Scientist: The surface this binder covers is a stretch of β-sheet with neighbouring loops and helix, carrying small nonpolar side chains, several arginines and a lysine. It belongs to pyridoxamine 5'-phosphate oxidase from Streptomyces.

The target sequence is: MSRATAELPAATRAFLTSPRTAAFTTLRPDGTPHVTPVRFSFDADTGLVRVTTRAGARKAWNVVAGGSAARVALCQADGFRWVTLEGRAAVTDDPARLAEAVRRYTNRYRAAPPAPPDLVVIEIAVDRVLSLNL

The starting minibinder, 87 residues long, is: MKKVEFRFDEDGILYIKYNGKEVRLAKDSPEGILKAAEGLLDLFDEMGPENLRQVKNFFIDNDVNIEDFEDVEDYFYALDSEELEEQ

A model of the two together, with the target as the first chain:
Amino acid sequence: MSRATAELPAATRAFLTSPRTAAFTTLRPDGTPHVTPVRFSFDADTGLVRVTTRAGARKAWNVVAGGSAARVALCQADGFRWVTLEGRAAVTDDPARLAEAVRRYTNRYRAAPPAPPDLVVIEIAVDRVLSLNL
Amino acid sequence: MKKVEFRFDEDGILYIKYNGKEVRLAKDSPEGILKAAEGLLDLFDEMGPENLRQVKNFFIDNDVNIEDFEDVEDYFYALDSEELEEQ
Repeated sequence: MSRATAELPAATRAFLTSPRTAAFTTLRPDGTPHVTPVRFSFDADTGLVRVTTRAGARKAWNVVAGGSAARVALCQADGFRWVTLEGRAAVTDDPARLAEAVRRYTNRYRAAPPAPPDLVVIEIAVDRVLSLNL
Repeated sequence: MKKVEFRFDEDGILYIKYNGKEVRLAKDSPEGILKAAEGLLDLFDEMGPENLRQVKNFFIDNDVNIEDFEDVEDYFYALDSEELEEQ
């Protein structure tokens, strides 16, 4: 269980269960930000955020290029309420971890993610949480 | 069988309509971009392959820029791979 997320307030945890898109920030190799809307799942018990994508997507490539130093941010906002989850990210195509990501995505959005043949999951170990009005 | 419909308004903003839902594809604000992405993904979840292909072809034919919507491309890649598997 991640310490950063183990004691999140109930309102913050409830907000994060809403099946919204979020702004996801990764860094390009030249240090400039790439920000794009994503669907995600958040497991408050383990502190893990999961984002499914194609291996060839910019966000996946940015995480791979960052290696062990790849820090990312994901912000879900609704009007004046928002939560940002920050952490270190890694990409995997491990079948069991992909299956888990697909299951959590499907539970959250009530639809399976698209399944291109190069589907991967970005796993983010959340270590910092920022919020407003939650 | 429900069909996807497309229209441009007088300012050139694309609207996509399917099954009684409509998405405005405007990049006029960060909120607008997030709403467009959310709406497209919601529509695509309901579309069958024929309608999804019509969207893909429309985007290509009309030079619709989807760089801000990487997850939209995932649906098109998945659609293409299904056709290859059926051959």

Colleague: Every structure and effect on binding here is a computed estimate, not a measurement.

Scientist: Does Tyr77Glu, in the binder's third helix, give the target a stronger partner than the starting design?

Colleague: Yes, a stronger one is predicted. Both side chains lie against target Arg54, but glutamate brings a negative charge to that positive residue, which may help even without a salt bridge. Binder Asp74 also gains hydrogen bonds to target Thr53 and the Arg54 backbone, while binder Asp68 loses its backbone hydrogen bond to target Thr36. This mutant becomes the current lead.

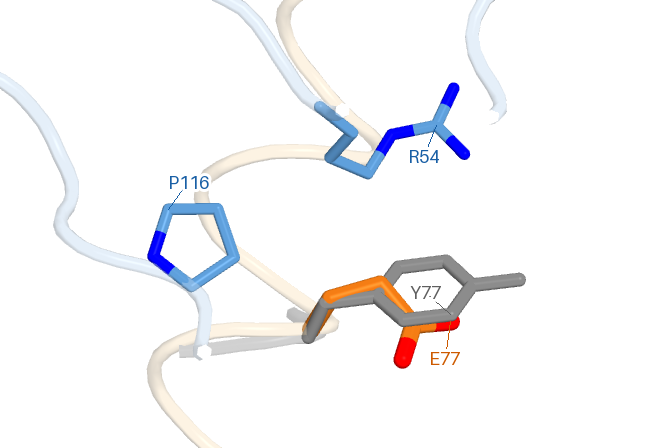
Tyr77Glu, with the old side chain gray, the new one orange, and target Arg54 and Pro116 blue. The close-ups each come from a single predicted structure, whose polar contacts are dashed; the text goes by what most predictions agree on, which may be fewer bonds.

Scientist: What is the binding consequence of Asp45Asn, Glu70Asp, Glu73Ser and Ser81Phe together?

Colleague: Greatly reduced binding is predicted, relative to the current lead. Asn45 swaps a salt bridge with target Arg39 for a hydrogen bond. Asp70 still pairs with target Lys59 but leaves Ala57 and Arg58, and Ser73 gives up a salt bridge to target Arg54. Phe81 touches target Pro117, as serine does. Losing two charge pairs is a plausible cause, though no substitution is isolated.

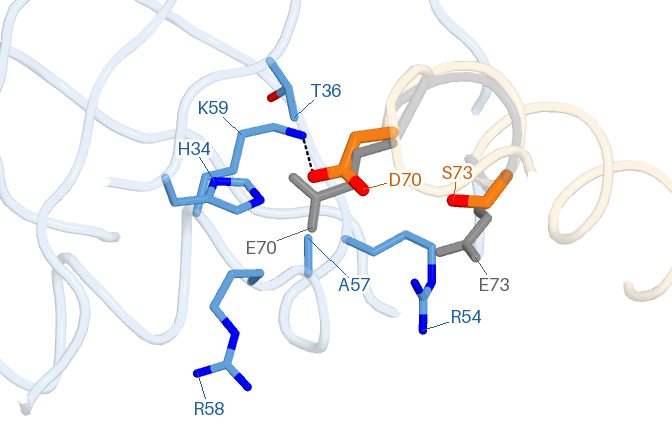
Glu70Asp and Glu73Ser beside target Arg54, Ala57, Arg58 and Lys59.

Scientist: Is a mutant with Asn51Thr, Glu70Asp, Glu73Leu and Glu77Tyr likely to gain or lose affinity?

Colleague: It is expected to lose a great deal. Leu73 no longer holds target Arg54, and Tyr77 rests there without a charge. Asp70 pairs with target Arg54 and Lys59, but binder Asp74 loses its recently gained hydrogen bonds. Position 51, in the second helix, has no lasting contact either way. Removing two acids around one arginine may be the problem.

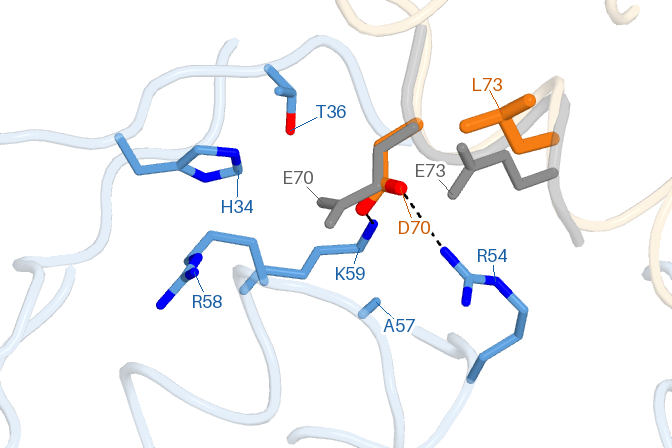
Glu70Asp and Glu73Leu with target Arg54, Arg58 and Lys59.

Scientist: Does Asp45Glu alone, in the first helix, make a stronger partner?

Colleague: No, a much weaker one in the prediction. Glutamate keeps both the salt bridge to target Arg39 and the contact with Ala111. The only loss is binder Asp74's hydrogen bond to target Thr53, so the contacts hardly explain so large a drop. Perhaps the extra methylene shifts how the binder sits.

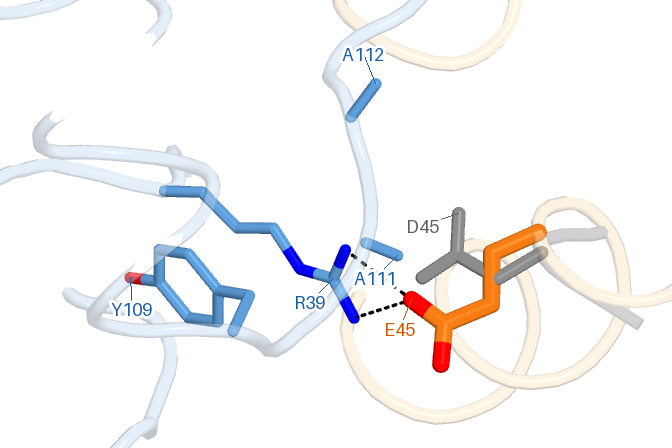
Asp45Glu with target Arg39, Tyr109, Ala111 and Ala112.

Scientist: Summarise what Leu34Phe, Glu38Trp, Asp71Trp and Tyr75Phe do to binding.

Colleague: Predicted binding falls sharply, and the mutant cannot be placed reliably on the target. In the current lead, Leu34 sits on target Ala23 and Pro37, Glu38 pairs with target Arg20, Asp71 pairs with target Lys59, and Tyr75 hydrogen-bonds to target Arg39. Adding bulk while removing two charges and a hydroxyl probably spoils that fit.

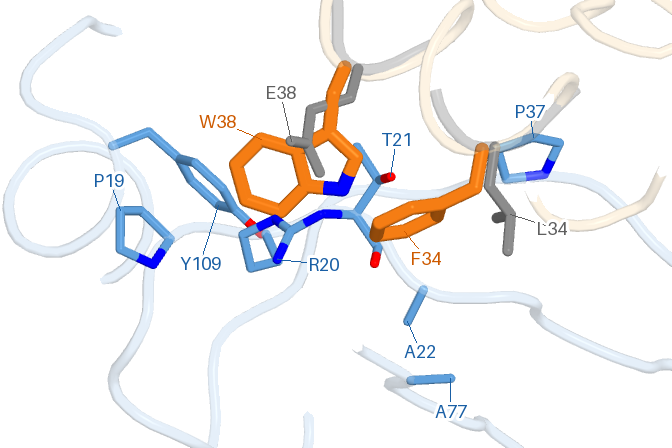
Glu38Trp and Leu34Phe, laid onto the current lead's pose, with target Arg20, Thr21 and Pro37.

Scientist: Would Leu34Val, Leu41Gln, Asp71Glu and Glu73Asp gain or lose affinity?

Colleague: A large loss is predicted. The smaller Val34 only grazes target Thr21 and Pro37, and Glu71 lies against target Val38 instead of pairing with Lys59. Gln41 stays on target Arg39, while Asp73 keeps the salt bridge to target Arg54 but loses the packing. Net charge is unchanged, which suggests that side-chain length and nonpolar fit matter too.

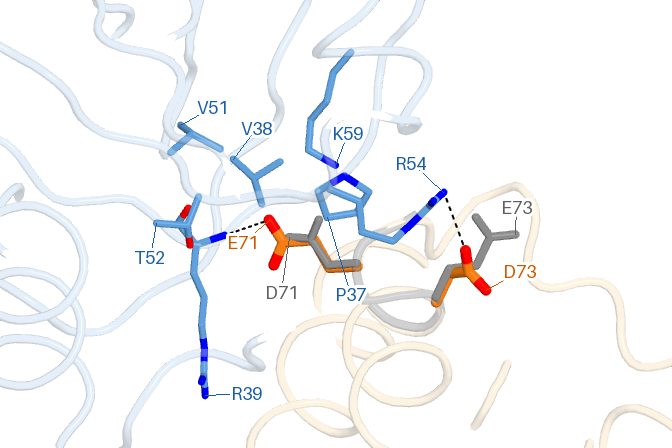
Asp71Glu and Glu73Asp with target Val38, Arg54 and Lys59.

Scientist: Does Glu70Asp by itself give the target a stronger partner?

Colleague: No, an equivalent one is predicted. The shorter acid, in the third helix, leaves target Ala57 and Arg58, but touches Thr36 and pairs with both Arg54 and Lys59. Binder Glu77 gains a salt bridge to target Arg54 as binder Glu73 loses one. These trades seem to cancel, so this substitution alone is unlikely to explain the earlier losses. The current lead keeps Glu70.

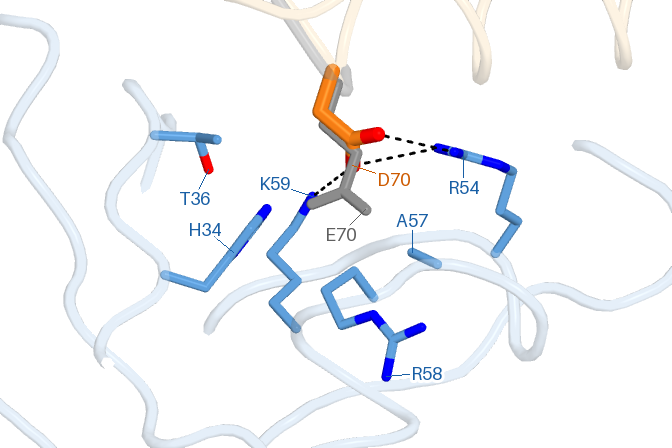
Glu70Asp with target Thr36, Arg54, Ala57, Arg58 and Lys59.

Scientist: What happens to binding with Gly32Asn, Asn57Asp, Leu84Glu and Glu85Ala?

Colleague: Enhanced binding is predicted. These positions are spread over all three helices, and none holds the target before or after. Binder Asp68 regains its backbone hydrogen bond to target Thr36, while binder Asp74 loses its bond to the target's Arg54 backbone. That offers little explanation; greater negative charge or steadier helices might contribute. All four are carried into the current lead.

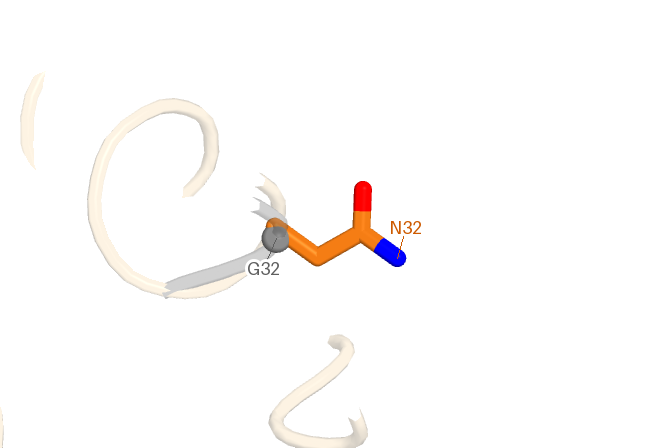
Gly32Asn, with no target residue close enough to be drawn.

Scientist: Is Glu70Asp likely to gain or lose affinity in this new background?

Colleague: Likely neither; predicted affinity holds. Aspartate again exchanges target Ala57 and Arg58 for Thr36 and Arg54, keeping Lys59. Binder Glu77 pairs with target Arg54 but also approaches the like-charged target Asp118, and binder Asp68 loses its backbone bond. Either acid seems to serve, and the current lead stays.

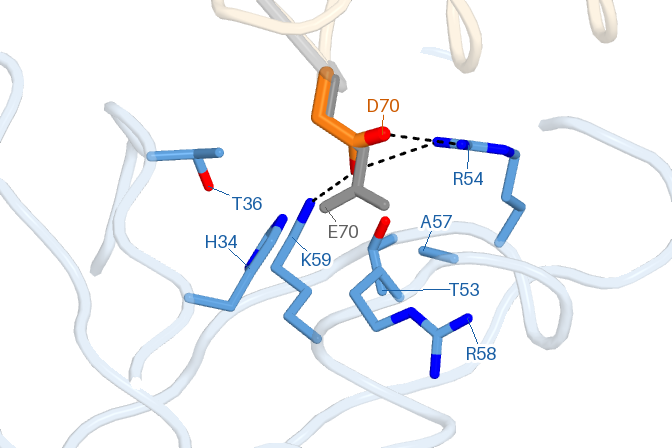
Glu70Asp with target Thr36, Thr53, Arg54 and Lys59.

Scientist: Do Ile13Val, Asn65Asp, Ser81Ala and Glu86Leu make a stronger partner?

Colleague: No, the modelled binding is about the same, and they are not kept. Only position 81 meets the target, where alanine rests on Pro117 just as serine does, so the hydroxyl appears dispensable. The others sit in a strand, a loop and the end of the third helix.

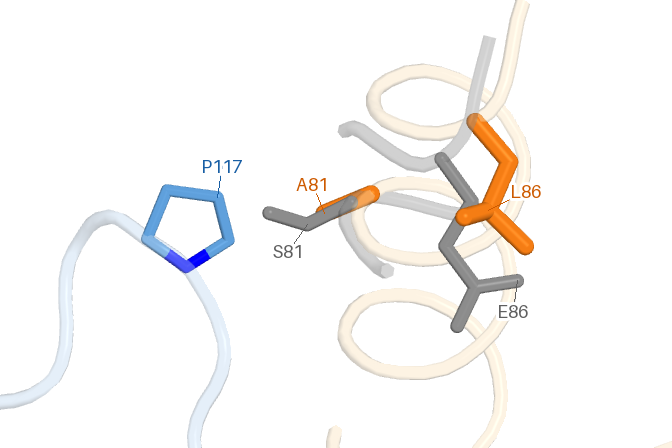
Ser81Ala and Glu86Leu with target Pro117.

Scientist: Summarise the effect of Asp71Val, Glu77Gln, Ala78Tyr and Ser81Phe.

Colleague: Much reduced binding is expected. Val71 cannot form the salt bridge to target Lys59, and Gln77 only brushes target Arg54. Tyr78 keeps target Ala115 but loses Pro116, while Phe81 stays on target Pro117. Binder Tyr75 also loses its bond to target Arg39. The third helix sheds two acids and presents two large rings to a proline-rich loop, and either could hurt.

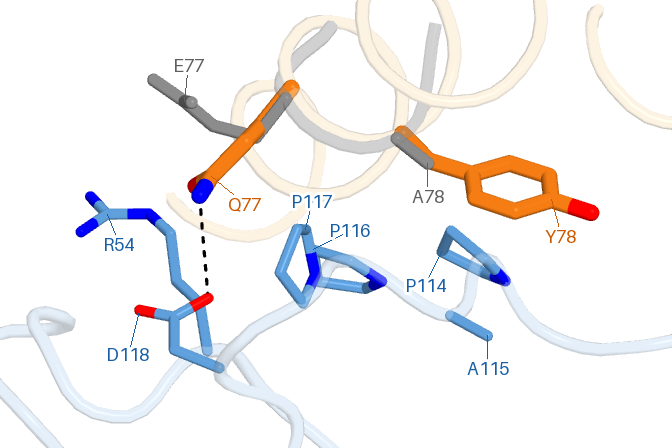
Ala78Tyr and Glu77Gln with target Arg54, Ala115, Pro116 and Asp118.

Scientist: Would Glu38Asn, Asp45Trp, Asp68Ile and Glu73Gln raise or lower affinity?

Colleague: They lower predicted affinity severely, leaving no dependable bound arrangement. In the current lead, Glu38, Asp45 and Glu73 pair with target Arg20, Arg39 and Arg54 respectively, and the loop residue Asp68 bonds to target Thr36. All four replacements are neutral, so the binder presumably loses several widely spaced anchors at once.

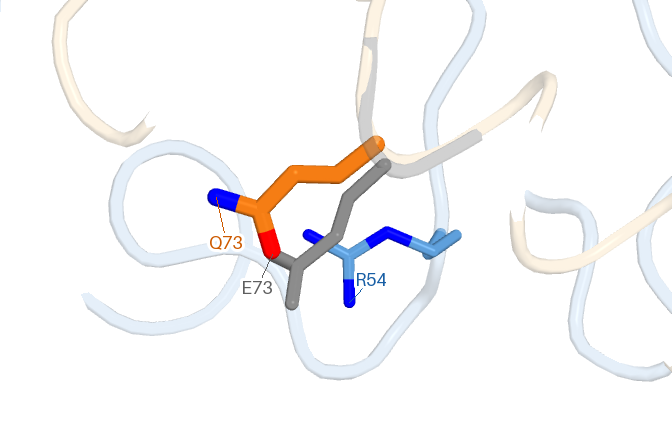
Glu73Gln, laid onto the current lead's pose, with target Arg54.

Scientist: Does restoring starting residues with Asn32Gly, Asp57Asn, Glu77Tyr and Ala85Glu give a stronger partner?

Colleague: No, a far weaker one is predicted. Of these, only position 77 touches the target, still at Arg54 but now uncharged. Binder Asp74 slips off target Thr53, and binder Ala78 off target Ala115. The tyrosine is a reasonable suspect, but this mutant cannot separate it from the other three.

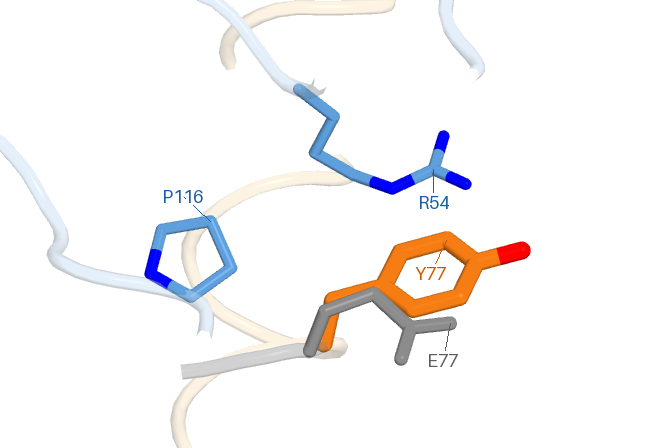
Glu77Tyr with target Arg54 and Pro116.

Scientist: What is the binding consequence of Glu70Trp?

Colleague: Computed binding is greatly reduced. Glutamate lies along target Ala57 and Arg58, hydrogen-bonds to the Arg58 backbone and pairs with Lys59. Tryptophan does none of that and merely skims target Pro37. Binder Leu34, Asp68 and Tyr75 each lose a contact too. Since aspartate is tolerated, the site seems to want an acid of modest size.

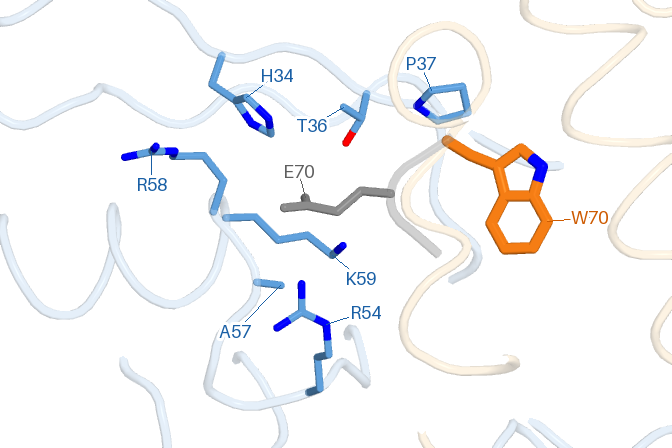
Glu70Trp with target Pro37, Ala57, Arg58 and Lys59.

Scientist: Assess whether Asp45Glu, Lys56Phe, Glu70Asp and Glu73Leu gain or lose affinity.

Colleague: A heavy loss is predicted, with a placement too uncertain to read new contacts from. Asp45Glu, at target Arg39, is already costly alone, and leucine cannot replace Glu73's salt bridge to target Arg54. Those look likelier causes than the tolerated Glu70Asp or the change at binder Lys56, which has no stable contact in the current lead.

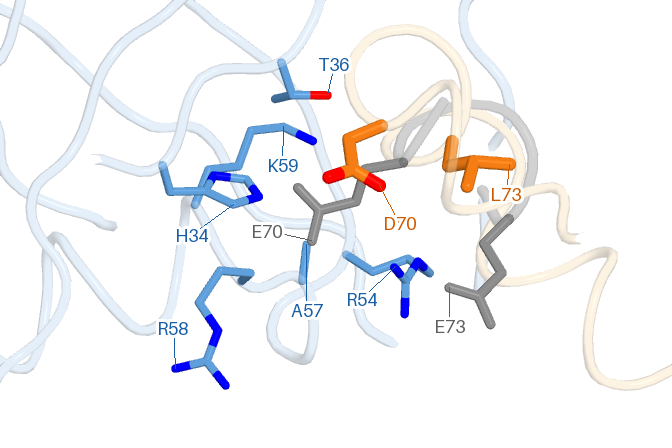
Glu70Asp and Glu73Leu, laid onto the current lead's pose, with target Arg54, Arg58 and Lys59.

Scientist: Does Glu77Tyr alone give the target a stronger partner?

Colleague: No, a weaker one is predicted. The ring touches target Pro116 as well as Arg54, yet binder Asp74, Tyr75 and Ala78 lose contacts with target Thr53, Arg39 and Ala115 respectively. Glutamate probably suits the arginine better and lets its neighbours settle. The drop is smaller than when positions 32, 57 and 85 also revert, suggesting that this trio contributes something.

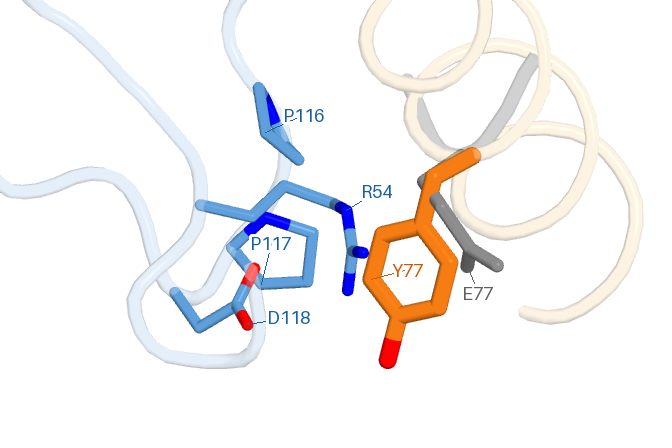
Glu77Tyr with target Arg54, Pro116, Pro117 and Asp118.

Scientist: Which design is best overall?

Colleague: The current lead, carrying Tyr77Glu plus Gly32Asn, Asn57Asp, Leu84Glu and Glu85Ala. It is predicted to bind far better than the start, with a confidently modelled interface.

Its sequence is: MKKVEFRFDEDGILYIKYNGKEVRLAKDSPENILKAAEGLLDLFDEMGPENLRQVKDFFIDNDVNIEDFEDVEDYFEALDSEEEAEQ

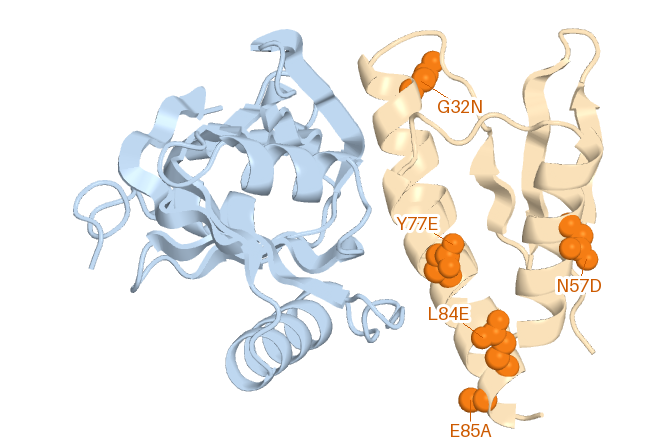
The whole final complex, with the target pale blue, the binder pale orange and side chains that differ from the start as orange spheres.

Scientist: So what does this target want from a binder?

Colleague: The predictions favor a compact nonpolar patch flanked by well-placed acids. On the binder's first helix, Ile33, Leu34 and Ala37 cover target Pro37, Glu38 pairs with target Arg20, and Leu41, Asp42 and Asp45 meet target Arg39. On the third, Glu70 and Asp71 pair with target Lys59, while Glu73, Asp74 and Glu77 surround target Arg54. Binder Tyr75, Ala78 and Ser81 follow the target loop from Pro114 to Pro117.

The clearest preferences come from single substitutions: aspartate over glutamate at 45, either acid over tryptophan at 70, and glutamate over tyrosine at 77. Less certainly, the combined mutants favor keeping Leu34, the acids at 38, 71 and 73, and small residues at 78 and 81. The predictions argue against neutralising interface acids, putting bulky rings in their place, or assuming that an acid of a different length will always fit.